# Mutating a minibinder against a Campylobacter integrase

The starting design was a 63-residue minibinder that laid two helices across a largely helical surface of its target, a tyrosine-type recombinase/integrase from Campylobacter.

Target sequence: MLNDTKIKALKAKDKKYYIADFDNLLLCIYPSGKKTFIFNYKCPKTLRYKRITLGEYLTLNLANARKQRDSLKVNLAENDSIREKSEITFKELALEKMELKKLELSEKTYKSYMSYLQRFAFKIYGEIILDKLQIKDILKSFEKFRKENIREGADKFFTLLNEIFRHGVIKEYIKSNPIKFSMCIYA

Starting design: QSRLELIMDILQEMKEFWDMVDRFKKERRNNGDEDEEEIERTVDEFFKEFKEMILRLAEEHEQ

All structures and binding outcomes here were computed, not measured.

On the binder's first helix, Leu4, Ile7, Met8 and Leu11 gathered around the target's Phe165. Met14, Phe17 and Trp18 joined Phe47 and Phe50 from the second helix around the target's Phe142. Nearby, the binder's Glu40 and Asp44 formed salt bridges with the target's Arg146. Throughout, residues numbered above 100 belong to the target, and the rest to the binder.

## p.Ile7Phe/p.Phe47Val

In the p.Ile7Phe/p.Phe47Val variant, predicted recognition of the target was intact. Phe7 kept isoleucine's contacts with Leu133, Ile138 and Phe165 and added Gln134 and Ile135, while the smaller Val47 retained Arg146 but lost Phe142. Gain and loss may have cancelled. The starting sequence remained the working design.

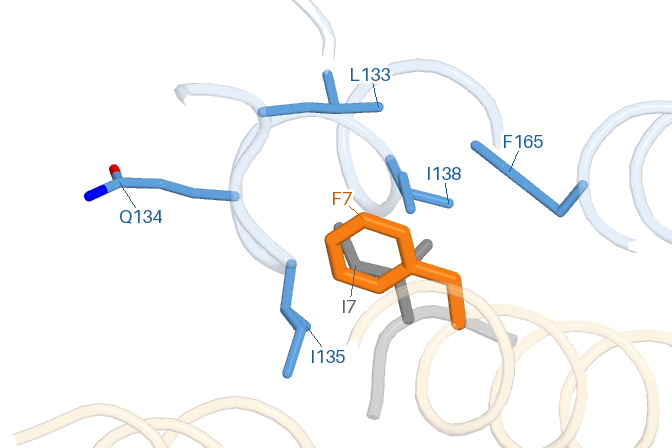
The p.Ile7Phe site, with the old side chain gray, the new one orange, and target residues including Ile138 and Phe165 blue. These views use one predicted model apiece and draw its polar contacts as dashes; only those that persist from model to model count as bonds in the text.

## p.Leu6Glu/p.Ile54Glu

Engineered into the working design, p.Leu6Glu/p.Ile54Glu loosened predicted binding. Position 6 lost its contact with Ile135, and position 54 now pressed a glutamate against Leu139. Met8 also lost its backbone hydrogen bond to Asn162. Charge probably suited this greasy surface poorly, though neither mutation was tested alone. Both were dropped.

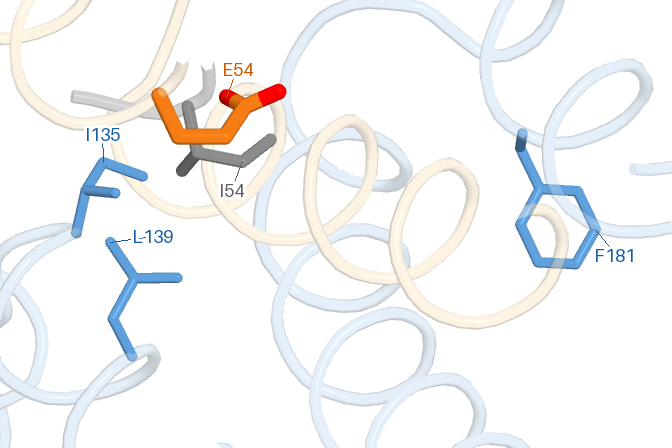
The p.Ile54Glu site with target residues Ile135, Leu139 and Phe181.

## p.Arg29Gln

The p.Arg29Gln variant looked, in the predictions, like neither a better nor a worse binder than the working design. Arg29 had sat near the similarly positive Arg151, whereas glutamine made no lasting contact. That repulsion apparently cost little, and Arg29 stayed.

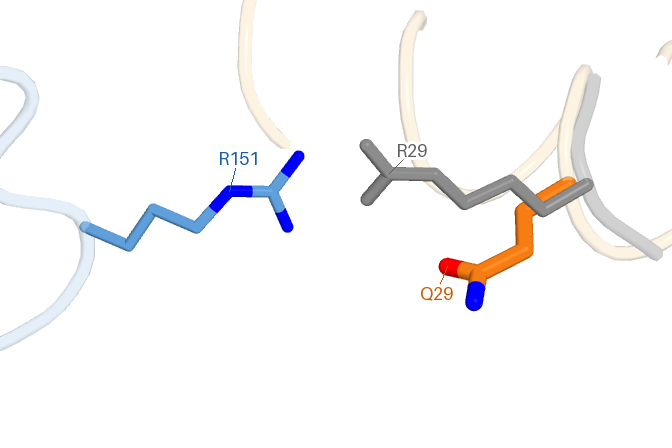
The p.Arg29Gln site with the target's Arg151.

## p.Lys15Ala/p.Lys48Asp

In the p.Lys15Ala/p.Lys48Asp variant, computed recognition was better. Lys15 had rested on Asp155, and the compact alanine touched both Asp155 and Phe158. On the second helix, position 48 went from no regular contact to a salt bridge with Arg146, although Glu40 lost its own bridge to that arginine. Closer packing, better charge pairing or both could explain the gain. This candidate became the working design.

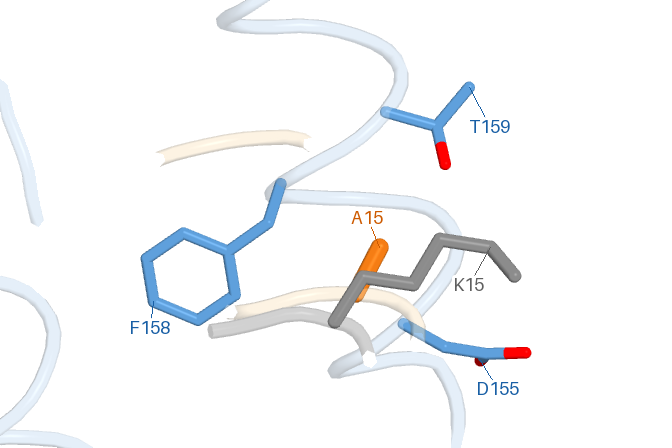
The p.Lys15Ala site with target residues Asp155, Phe158 and Thr159.

## p.Phe50Pro

Introducing p.Phe50Pro sharply loosened predicted binding. Phe50 had leaned on Phe142, but the proline variant could not be placed reliably on the target. Proline removes the aromatic ring and cannot donate a helical backbone hydrogen bond, so it may have damaged both the contact and the second helix. It was discarded.

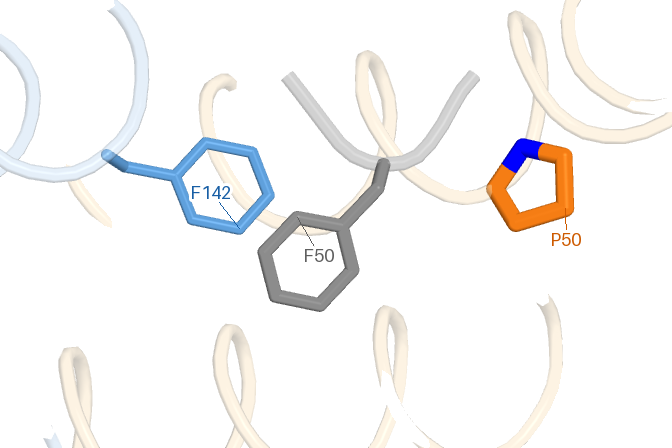
The p.Phe50Pro variant laid onto the earlier pose, with the target's Phe142.

## p.Gln12Leu/p.Ala15Lys

As modelled, p.Gln12Leu/p.Ala15Lys looked like a worse binder than the working design. Either residue at position 12 only grazed Asn162. The restored Lys15 made a salt bridge with Asp155 but gave up Phe158, and Trp18 lost touch with Asp155. This suggests that snug packing mattered more here than a charge pair, although Leu12 may have contributed. Neither mutation was kept.

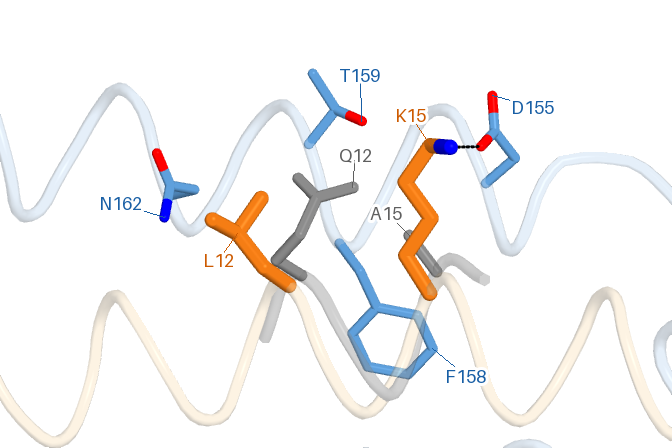
The p.Gln12Leu/p.Ala15Lys sites with target residues Asp155, Phe158, Thr159 and Asn162.

## p.Ile7Asn

In the p.Ile7Asn variant, predicted recognition was far poorer. Ile7 had nestled against Ile138 and Phe165, and with asparagine no dependable binding arrangement emerged. Burying a polar amide among nonpolar side chains was probably too costly. Ile7 stayed.

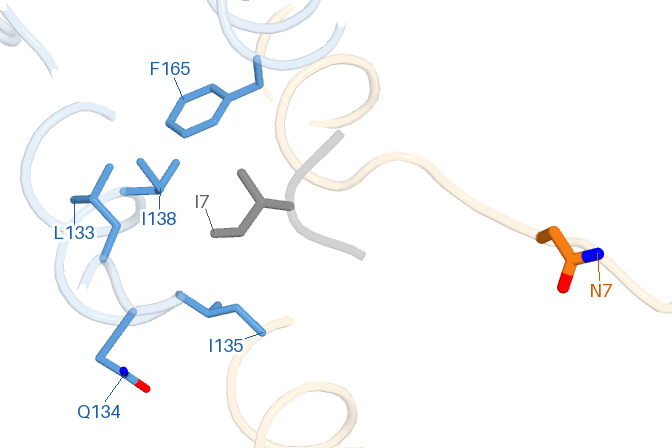
The p.Ile7Asn variant laid onto the earlier pose, with target residues including Ile138 and Phe165.

## p.Ser2Val/p.Ile7Glu

Built into the working design, p.Ser2Val/p.Ile7Glu weakened modelled binding. The binder shifted: position 7 left Ile138 and Phe165 and merely brushed Lys180, Phe181 and Ser182. Position 2, a previously unengaged loop residue, formed a backbone hydrogen bond with Ala187, and Arg3 traded its usual partners for Cys184 and Tyr186. The hydrophobic patch plausibly rejected glutamate's charge, though Val2 could share responsibility. Both were dropped.

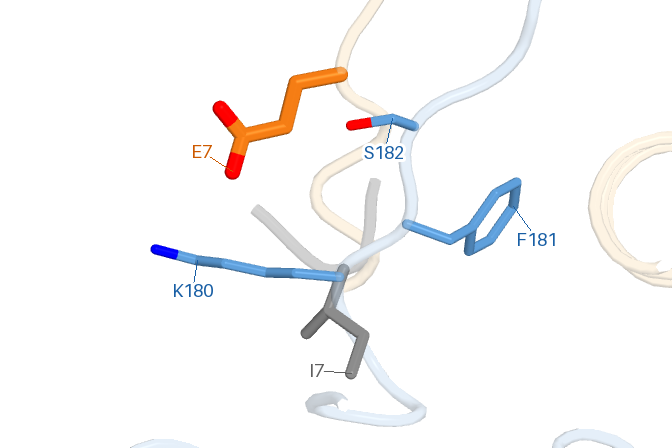
The p.Ile7Glu site, with the old binder laid onto the new pose beside target residues Lys180, Phe181 and Ser182.

## p.Trp18Phe

The p.Trp18Phe variant looked like a better binder in the predictions. Phenylalanine kept tryptophan's contacts with Phe142, Phe145, Ala154, Asp155 and Phe158 and added Arg151. Elsewhere, Leu11 reached Phe158, Glu40 formed a salt bridge with Arg151, and Asp44 gained a backbone hydrogen bond to Arg146. The smaller ring may have let both helices settle more closely. This candidate became the working design.

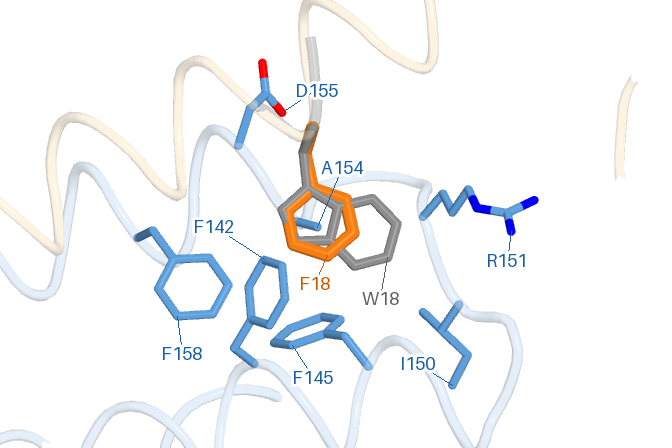
The p.Trp18Phe site with target residues including Phe142, Phe145, Arg151 and Phe158.

## p.Glu40Gln

In the p.Glu40Gln variant, computed recognition was poorer. The salt bridge to Arg151 vanished, as did Asp44's backbone hydrogen bond to Arg146. Glutamine is nearly the same shape as glutamate but neutral, so the charge itself probably helped anchor the second helix. Glu40 was retained.

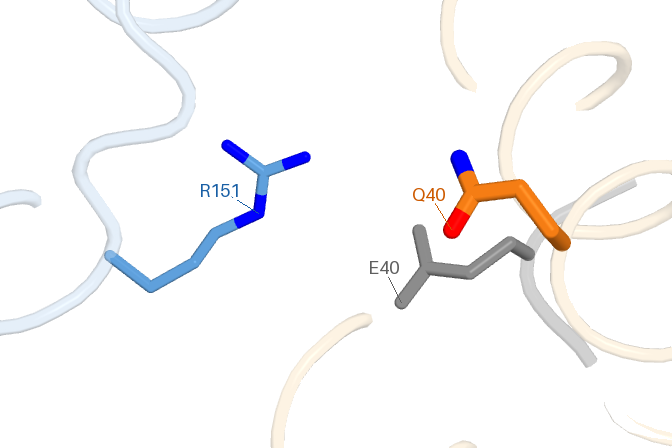
The p.Glu40Gln site with the target's Arg151.

## p.Asp19Leu

Engineered into the working design, p.Asp19Leu preserved predicted binding. Asp19 had placed a negative charge near Asp155, and leucine replaced that with a packing contact. Relieving the apparent repulsion brought no clear benefit, so Asp19 stayed.

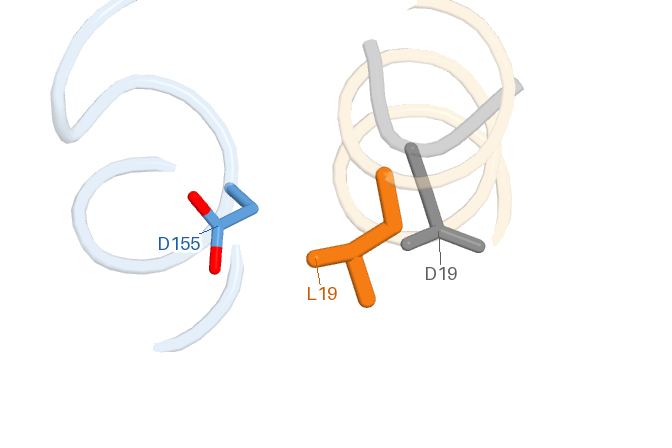
The p.Asp19Leu site with the target's Asp155.

## p.Ile7Met/p.Gln12Leu

As modelled, p.Ile7Met/p.Gln12Leu looked like neither a better nor a worse binder. The longer Met7 kept Ile135, Ile138 and Phe165 and extended to Leu133 and Gln134. Leu12 rested against Asn162, which glutamine had only skimmed. The added contacts gave no net advantage, and the working design stood.

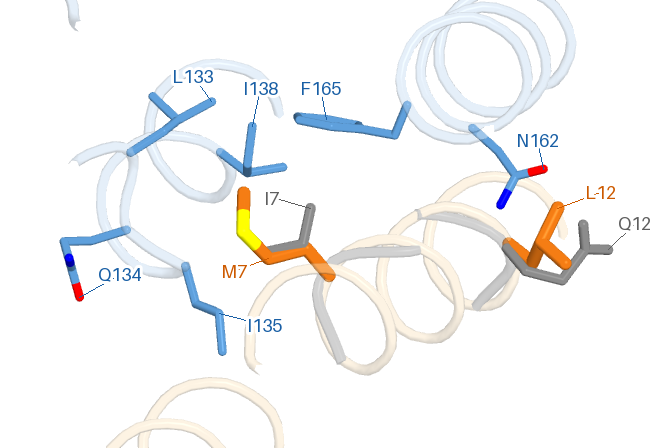
The p.Ile7Met/p.Gln12Leu sites with target residues including Ile138, Asn162 and Phe165.

## p.Ile7Met

With p.Ile7Met alone, predicted recognition was poorer. Methionine again reached Leu133 and Gln134, but this time lost Ile138. Branched isoleucine may fit this spot better than a flexible chain, and Leu12 seems to have compensated in the previous candidate. Ile7 was kept.

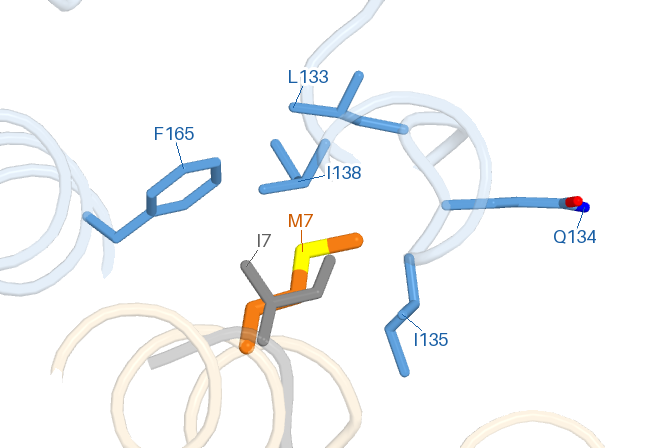
The p.Ile7Met site with target residues including Leu133, Ile138 and Phe165.

## p.Arg3Lys/p.Lys51Ile

Introducing p.Arg3Lys/p.Lys51Ile preserved computed binding. Lys3 kept arginine's hydrogen bond to the Asp131 backbone and added one to that of Leu133, but lost Gln134. Position 51 exchanged its salt bridge with Glu143 for nonpolar contacts with Leu139 and Phe142. These trades apparently balanced, and neither was adopted.

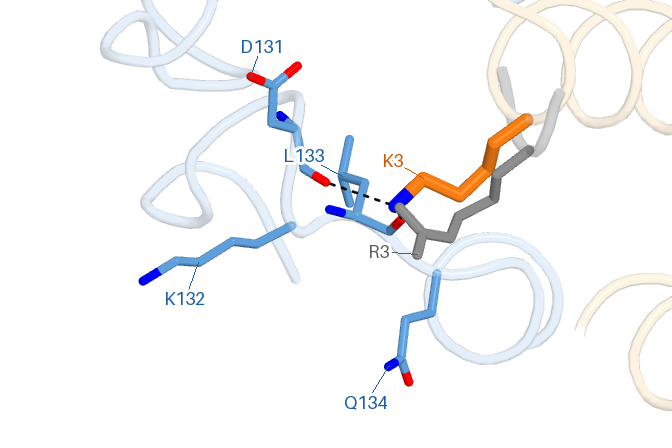
The p.Arg3Lys site with target residues Asp131 through Gln134.

## p.Phe24Met

The p.Phe24Met variant looked like a far worse binder in the predictions. Neither side chain steadily touched the target, so direct contact cannot explain the drop. Elsewhere, Phe18 lost Arg151, and Arg146 lost its hydrogen bond with Asp44 and salt bridge with Asp48, engaging Glu40 and Val43 instead. Phe24, on the first helix, may brace the binder so that these residues line up. It stayed.

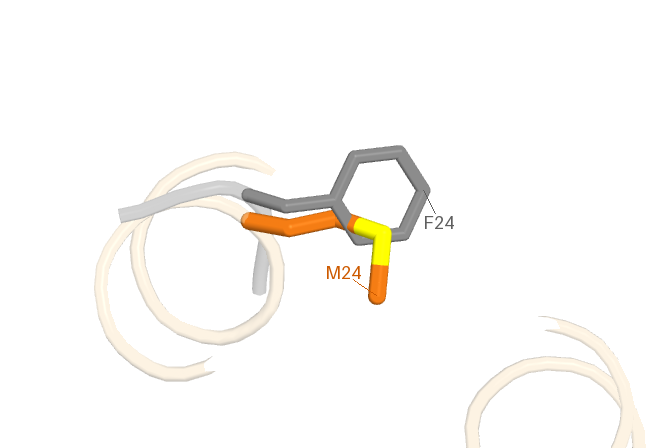
The p.Phe24Met site, with no target residue close enough to draw.

## p.Arg3Lys/p.Asp19Leu

In the p.Arg3Lys/p.Asp19Leu variant, predicted recognition was intact. Lys3 again gave up Gln134 while bonding to the backbones of Asp131 and Leu133, and Leu19 replaced the like-charge pairing at Asp155 with packing. Both positions seemed tolerant of these swaps, and the working design was unchanged.

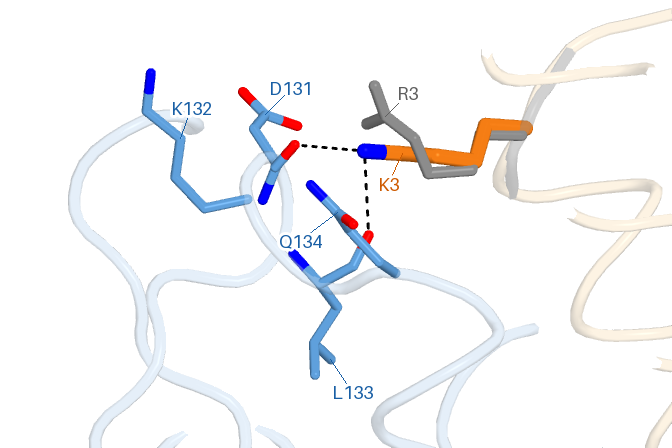
The p.Arg3Lys site beside target residues Asp131, Lys132, Leu133 and Gln134.

## The final design and what this target wants

The best design carried p.Lys15Ala/p.Trp18Phe/p.Lys48Asp. It was predicted to bind far better than the start, with a confidently modelled interface.

Final sequence: QSRLELIMDILQEMAEFFDMVDRFKKERRNNGDEDEEEIERTVDEFFDEFKEMILRLAEEHEQ

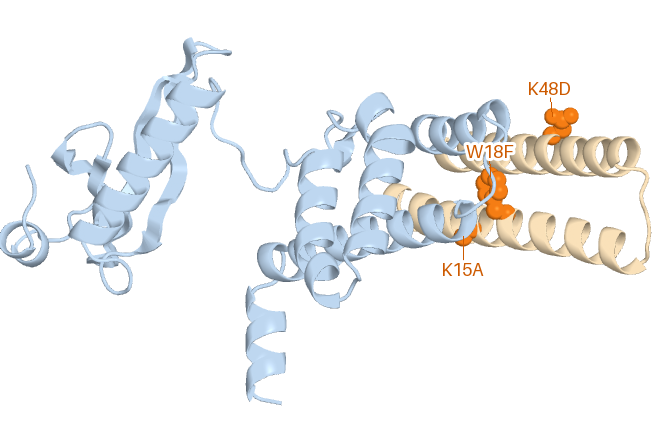
The final complex, with the target pale blue, the binder pale orange, and side chains that differ from the start as orange spheres.

The predictions favor a hydrophobic stripe, with binder positions 6, 7, 11, 14, 18, 50 and 54 covering the target's Ile135, Ile138, Leu139, Phe142, Phe158 and Phe165. Position 7 is well served by isoleucine, since phenylalanine and methionine kept pace only in double mutants. Position 18 prefers phenylalanine to tryptophan, and a small residue appears to suit position 15.

Beside that stripe, they favor acidic residues facing the target's Arg146 and Arg151. The evidence is clearest for Glu40, as Asp44 was never varied and Asp48 arrived together with Ala15. Removing like charges at positions 19 and 29 offered no evident gain.

The models argue against polar or charged residues in the stripe, proline at position 50, and methionine in place of Phe24, a residue that seemed to support the interface without being part of it.